# Minibinder mutations against protease synthase and sporulation negative regulatory protein PAI 1

Target, PAI 1 from Lactobacillales: MSIEKVTSKQLKALQTISIQTFTDTFGADNSEQDLADYLESAYSDTQLSSEIANPNSAFYFIKYNGNIAGYLKLNSNDAQTENPNPDSMEVERIYILPTFKRLGLGTQLIEYAIKMAQEAHKAHIWLGVWEHNTAALAFYTKLGFKQIGGHIFQLGDDAQRDLIMQKDLNLH

Starting binder: MSGPYFIDEKIRVLEKYYEKIKDENPELADKIERLLRWLYRFREFMADPFAIDAQFGRELHRYFMELYAEIRDFVDRVIRPR

Folding the sequences together gives this model.
Amino acid sequence: MSIEKVTSKQLKALQTISIQTFTDTFGADNSEQDLADYLESAYSDTQLSSEIANPNSAFYFIKYNGNIAGYLKLNSNDAQTENPNPDSMEVERIYILPTFKRLGLGTQLIEYAIKMAQEAHKAHIWLGVWEHNTAALAFYTKLGFKQIGGHIFQLGDDAQRDLIMQKDLNLH
Amino acid sequence: MSGPYFIDEKIRVLEKYYEKIKDENPELADKIERLLRWLYRFREFMADPFAIDAQFGRELHRYFMELYAEIRDFVDRVIRPR
Repeated sequence: MSIEKVTSKQLKALQTISIQTFTDTFGADNSEQDLADYLESAYSDTQLSSEIANPNSAFYFIKYNGNIAGYLKLNSNDAQTENPNPDSMEVERIYILPTFKRLGLGTQLIEYAIKMAQEAHKAHIWLGVWEHNTAALAFYTKLGFKQIGGHIFQLGDDAQRDLIMQKDLNLH
Repeated sequence: MSGPYFIDEKIRVLEKYYEKIKDENPELADKIERLLRWLYRFREFMADPFAIDAQFGRELHRYFMELYAEIRDFVDRVIRPR
């Protein structure tokens, strides 16, 4: 098992695993055009290339037995999706492929993210969690994350509240 | 209600619609069944602590609500006013 920073030469591998999130979650038989258009836009060569090249964002692969098993996206400064606090680092994306679940790899990615934030001398690390994702809330609370805020997004007739979960790193 | 409780509510409503119309409107029943399969998988994604992508989650939720509203409006025209 290893964790490696993604380089521009690995653009296609990054795109493949990013889109795999959709395929693994919703199956190959889900062909709704709006979702496909979003995925092609959000994970395009251009979008991912610009994010790899941005000094304020970084992607990492986690490998298991030589296979890419998951990935992590970290943002700092103005690359953060919310709250561009220079003392914070955002975990924007974590995903573990279904065939590699139950091997502790997700925990290792989060622990790596915490380490990267500490090495970058950040006072905080944060992520957004949907308010009803009780498993994620419980898990990140056990790791020392605390709810510090939230945002409400209107989604058709419904609203989604995402909680900002933050871990204080300033102890050393 | 446990999270994600609003998804469970929508699933329950769609299951009721399916039962009401499955013999009388097979085309609509197929649409409801496909949306139900999508919602079960979306519920799994939103409950996974190692599936973090808040923007992607919001886009999926928005897409689901659009499909749900379309089906609700169609069912209301076919079943409830009559």

Every structure and binding effect described here is predicted by computation rather than measured.

## E9L

Problem: What happens when leucine replaces E9 in the starting binder's first helix?

Solution: Predicted affinity increases greatly, and this design becomes the baseline. Glutamate has no stable partner, whereas leucine, in a shifted pose, nestles against target F153, L155 and D158 through Q160, with a backbone hydrogen bond to Q160. This partly hydrophobic patch probably suits a nonpolar side chain.

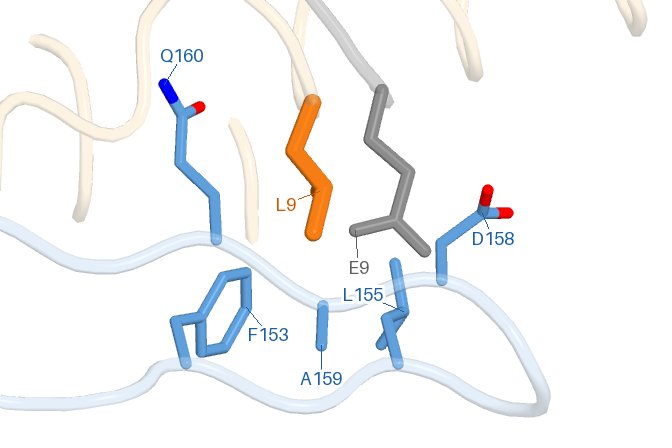
E9L beside target F153, L155 and Q160, with the old binder overlaid on the new pose, the old side chain gray, the new orange and target residues blue. Here and below, any dashes link polar atoms that lie close in one sampled model; the text goes by what most predictions agree on, which may be fewer bonds.

## F6L/L9K

Problem: How does the baseline respond to leucine at loop position 6 and lysine at 9?

Solution: The design scores far below it and is dropped. F6 loses its seat along target H151 to F153 and Q160 to D162, lysine finds no lasting contact, and the pose moves. Two hydrophobic anchors appear to go at once, so neither mutation takes sole blame.

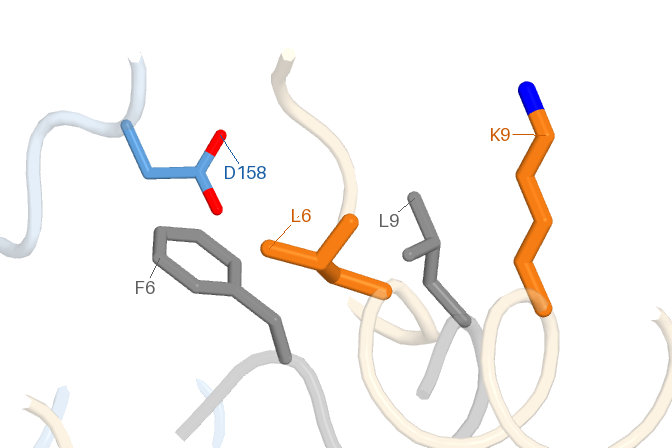
F6L/L9K near target D158, with the old binder overlaid on the new pose.

## S2D

Problem: Does aspartate near the binder's N-terminus make a difference?

Solution: Predicted affinity is about the same, and S2 stays. Serine only grazes target E82 and aspartate only grazes F153, suggesting a peripheral position.

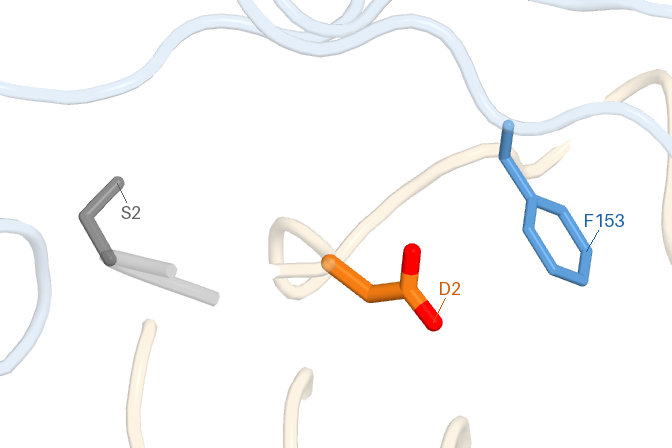
S2D near target F153, with the old binder overlaid on the new pose.

## D48P/I52Y

Problem: What do proline and tyrosine do in the loop between the binder's second and third helices?

Solution: They are expected to hurt badly, so the baseline stands. Proline exchanges a salt bridge with target K101 for contact with A135, A136 and F139. Tyrosine lies against target G128 through W130 and D162, abandoning the backbone hydrogen bond to I94. The new contacts apparently cannot replace the old ones.

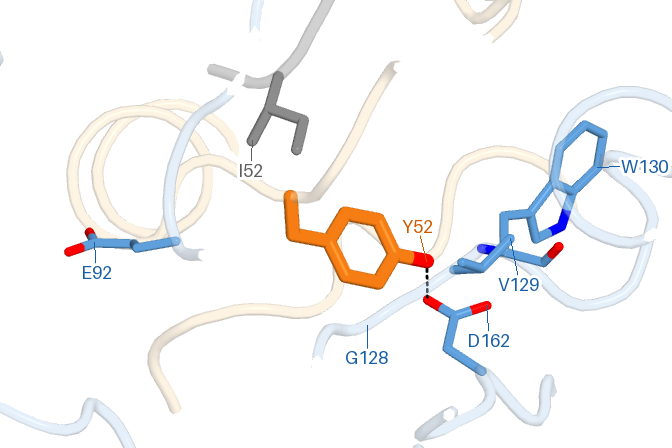
I52Y near target V129, W130 and D162, with the old binder overlaid on the new pose.

## E59D/Y63M

Problem: How do a shorter acid and a methionine fare in the binder's third helix?

Solution: The design outperforms the baseline in silico, making E9L/E59D/Y63M the new baseline. D59 keeps glutamate's contact with target Y38 and adds a hydrogen bond to it. M63 gives up tyrosine's hydrogen bond to target D34 and also leans on Y38. Engaging that tyrosine through both polar and nonpolar contacts may explain the gain, though neither mutation is tested alone.

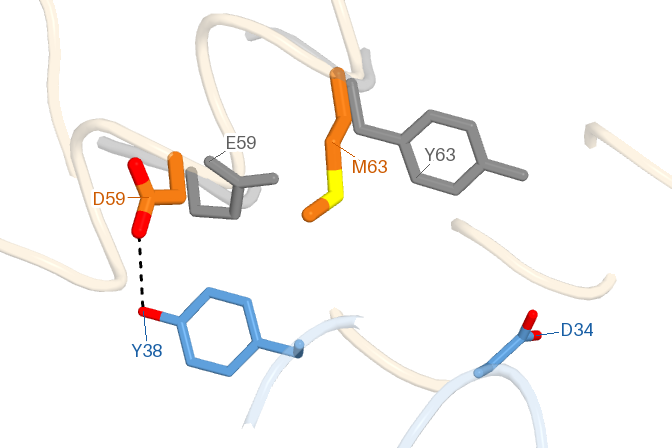
E59D/Y63M with target D34 and Y38.

## W38Y

Problem: What follows when tyrosine replaces W38 in the binder's second helix?

Solution: Predicted affinity decreases, so tryptophan stays. Both rings touch target F22, F26, N30 and L35, but only tryptophan reaches D34. Its larger ring probably covers this surface more fully.

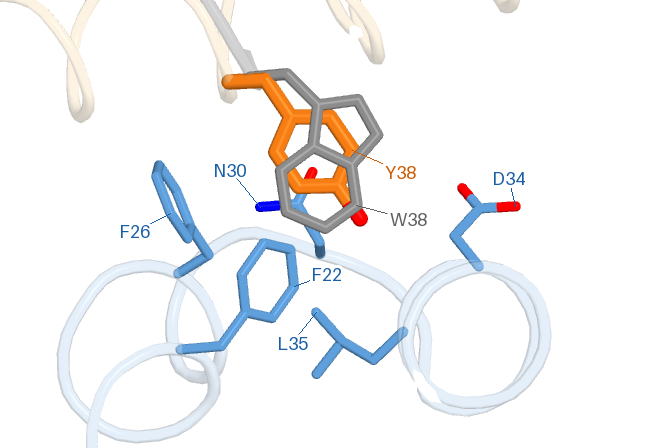
W38Y among target F22, F26, N30, D34 and L35.

## F56G

Problem: What is the effect of glycine at position 56, in the binder's third helix?

Solution: It underperforms severely in silico and is discarded. Phenylalanine rests against target F22, F26 and Y38, while glycine merely brushes F22 and Y38, and the pose shifts. Removing the ring likely leaves a gap in this aromatic cluster and may loosen the helix.

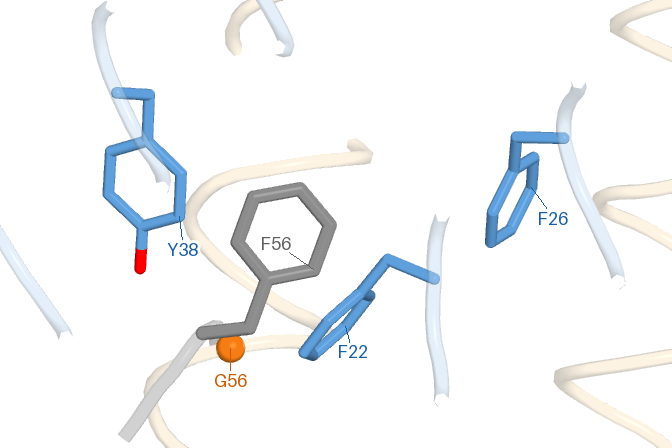
F56G with target F22, F26 and Y38.

## R34G/F45L

Problem: How does the binder's second helix take to glycine at 34 and leucine at 45?

Solution: Predicted affinity decreases sharply, and neither is kept. Glycine loses the salt bridge to target D34, although its backbone bonds to N30. Leucine retains phenylalanine's partners, target T25, F26 and Y95. The lost charge pair, a floppier helix and the smaller side chain at 45 could all contribute.

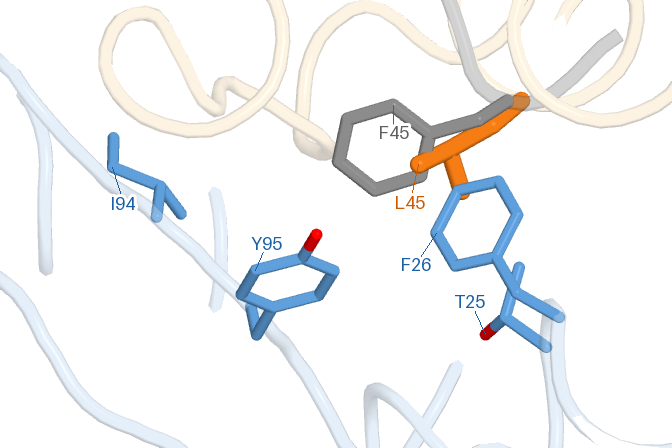
F45L with target T25, F26, I94 and Y95.

## L9A/D53E

Problem: What comes of shortening binder L9 while lengthening the loop acid D53?

Solution: The pair scores far below the baseline and is set aside. Alanine keeps target F153 and the backbone bond to Q160 but loses L155, D158 and A159. Glutamate preserves the salt bridge with target R93, while its hydrogen bond moves from Y95 to Y43. Reduced burial at position 9 is a plausible cause, but D53E may share the cost.

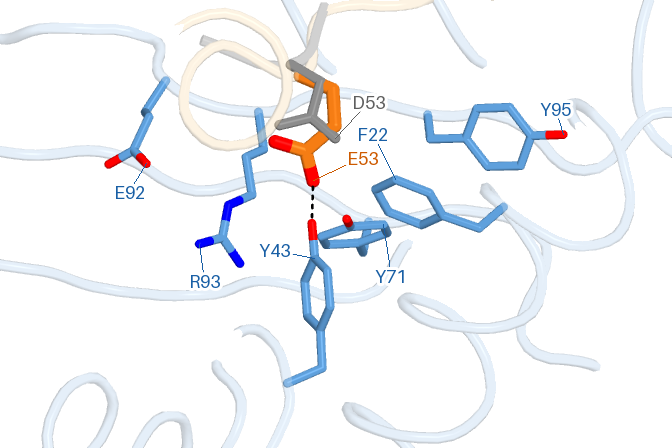
D53E near target F22, Y43, R93 and Y95.

## F42Y

Problem: Does adding a hydroxyl to F42, in the binder's second helix, matter?

Solution: The design scores about level with the baseline, which is retained. Either ring touches target F26, and the hydroxyl gains no target partner.

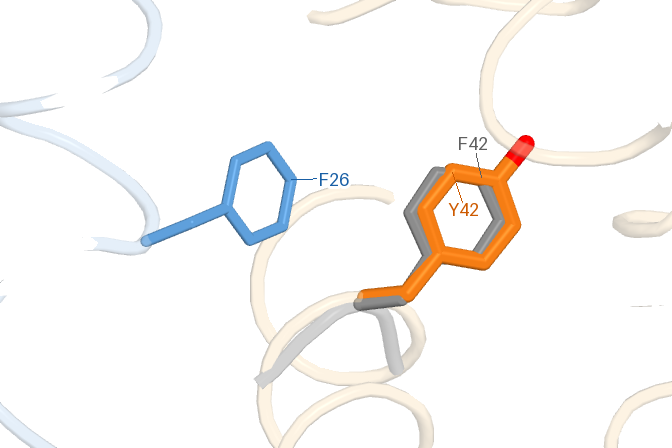
F42Y beside target F26.

## P49N

Problem: How does asparagine compare with proline at binder loop position 49?

Solution: It is expected to hurt, so P49 remains. Contact moves from target A136 to A135 and F139, and the backbone hydrogen bond to Y140 disappears. Proline's rigidity may hold the loop in position for that bond.

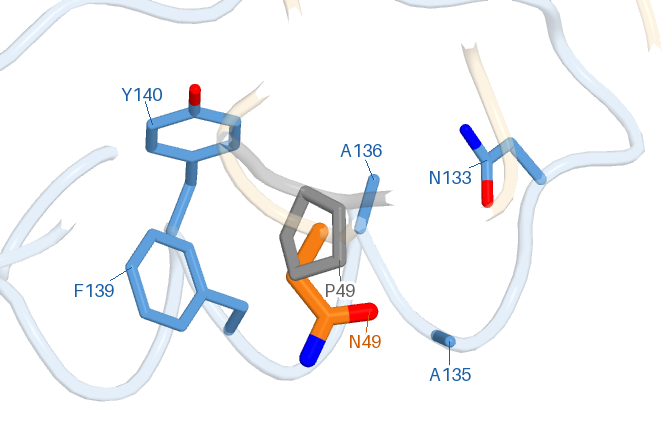
P49N near target A135, A136, F139 and Y140.

## W38L/I52M

Problem: What results from leucine at binder position 38 together with methionine at 52?

Solution: Predicted affinity decreases greatly, leaving the baseline in place. Of tryptophan's broad footprint, leucine keeps only target L35. Methionine maintains the backbone bond to target I94 but loses V91 and R93. Both sites seem less well filled, and their contributions cannot be separated.

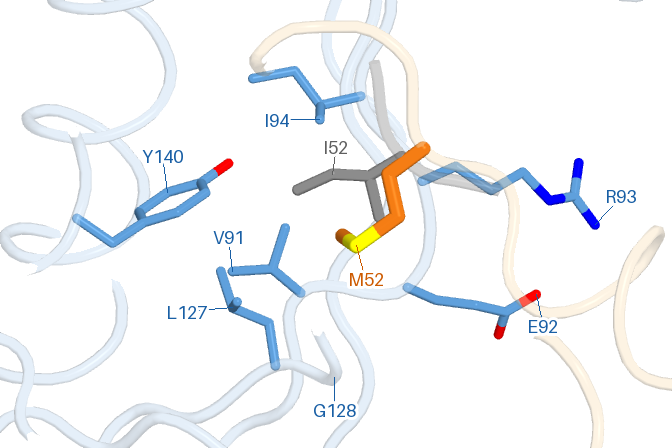
I52M near target V91, R93, I94 and L127.

## F45V/I52F

Problem: What if binder position 45 loses a ring and position 52 gains one?

Solution: The design underperforms in silico and is not kept. Valine touches target T25 and F26 but no longer Y95. Phenylalanine keeps the backbone bond to target I94 and contact with L127, yet trades V91 and R93 for E92 and G128. Either shorter reach at 45 or altered shape at 52 could be responsible.

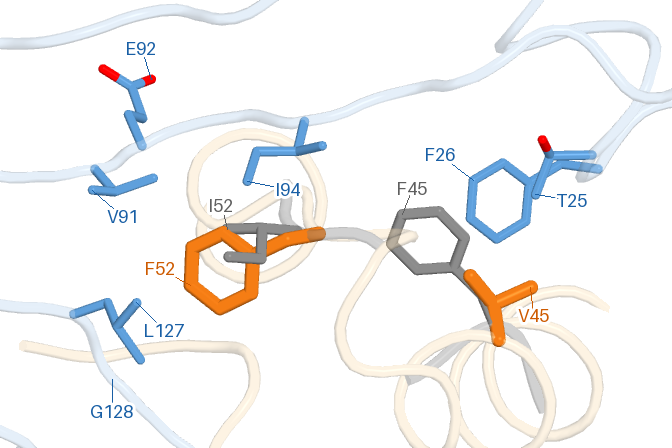
F45V/I52F near target T25, F26, E92, I94 and L127.

## Y5I

Problem: How does isoleucine fare at position 5, in the binder's opening loop?

Solution: Predicted affinity holds roughly steady, and Y5 stays. Isoleucine keeps target D162 and adds L163, losing G128 and a backbone bond to Q160. The aromatic ring appears dispensable.

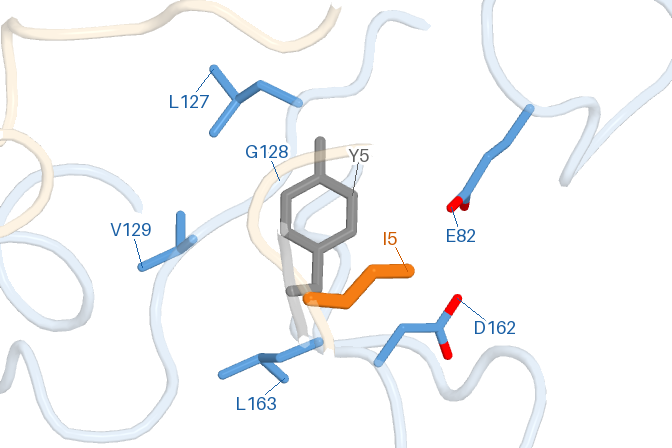
Y5I near target G128, D162 and L163.

## D8V/M65W

Problem: What do valine in the binder's first helix and tryptophan in its third do together?

Solution: They are expected to make little difference and are not adopted. Valine removes a negative charge near target E131 but also a hydrogen bond to W130. Tryptophan adds target L155 to methionine's contact with F153. Gains and losses may cancel, or each may be small.

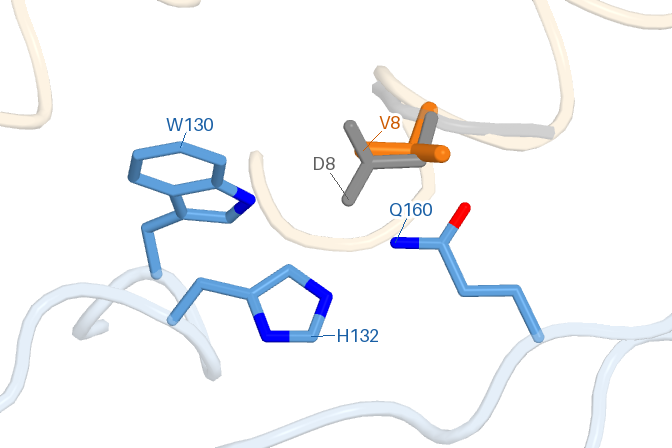
D8V with target W130, H132 and Q160.

## F56Y

Problem: What does a hydroxyl do on binder F56?

Solution: The design scores below the baseline, so phenylalanine remains. Tyrosine meets the same target residues, F22, F26 and Y38, so its contacts do not explain the result. Burying a polar group among these rings may be costly.

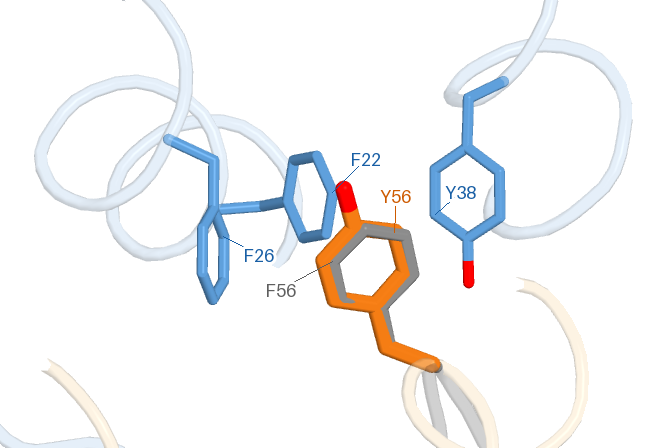
F56Y with target F22, F26 and Y38.

## L9M/D53W

Problem: How do methionine at binder position 9 and tryptophan at 53 perform?

Solution: They underperform heavily in silico and are dropped. Neither keeps a stable hold on the target: leucine's contacts around target F153 and L155 vanish, as do aspartate's bonds to R93 and Y95. Tryptophan cannot form the salt bridge and may be too bulky, though its share of the loss is unknown.

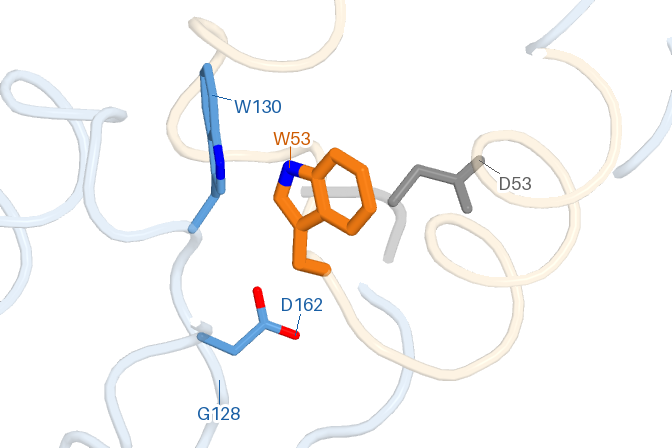
D53W with target G128, W130 and D162, the old binder overlaid on the new pose.

## R37K

Problem: What changes when lysine replaces R37 in the binder's second helix?

Solution: Predicted affinity is essentially unchanged, and R37 stays. Arginine hydrogen-bonds to the backbone of target D29, which lysine only skims, so that bond seems to contribute little.

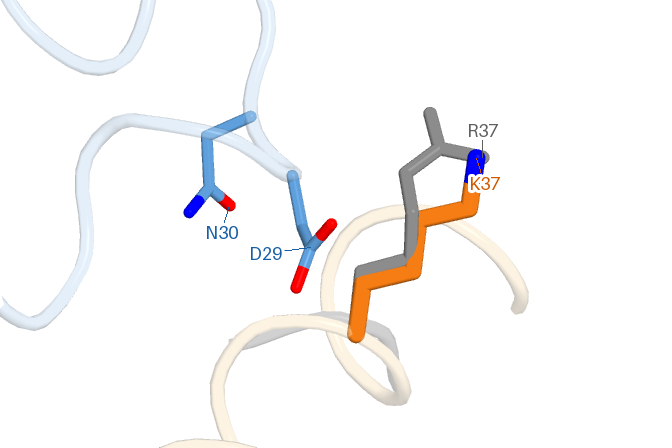
R37K beside target D29 and N30.

## E9L/E59D/Y63M

The best design overall carries these three mutations and scores far above the starting binder.

Final sequence: MSGPYFIDLKIRVLEKYYEKIKDENPELADKIERLLRWLYRFREFMADPFAIDAQFGRDLHRMFMELYAEIRDFVDRVIRPR

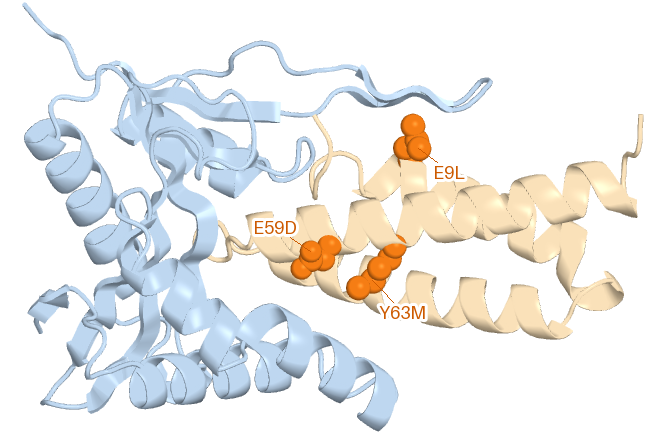
The final complex, with the target pale blue, the binder pale orange and the E9L/E59D/Y63M side chains as orange spheres.

The predictions favor a binder that covers three regions. Along target F153 to D162, they favor leucine at binder position 9, probably supported by F6. Around target F22, F26 and Y38, they favor tryptophan at 38 and phenylalanine at 56, with the D59/M63 pair alongside. For the loop that runs past target R93, I94 and Y140, they favor proline at 49.

Paired mutations suggest, less directly, keeping an aromatic ring at binder position 45, a branched aliphatic side chain at 52, and the salt bridges from binder R34, D48 and D53 to target D34, K101 and R93, respectively. Binder positions 2, 5, 37 and 42 tolerate the mutations tried, as do 8 and 65 together.

The predictions argue against a charge at binder position 9, a smaller side chain at 38, glycine or tyrosine at 56, and reshaping the loop from 48 to 53.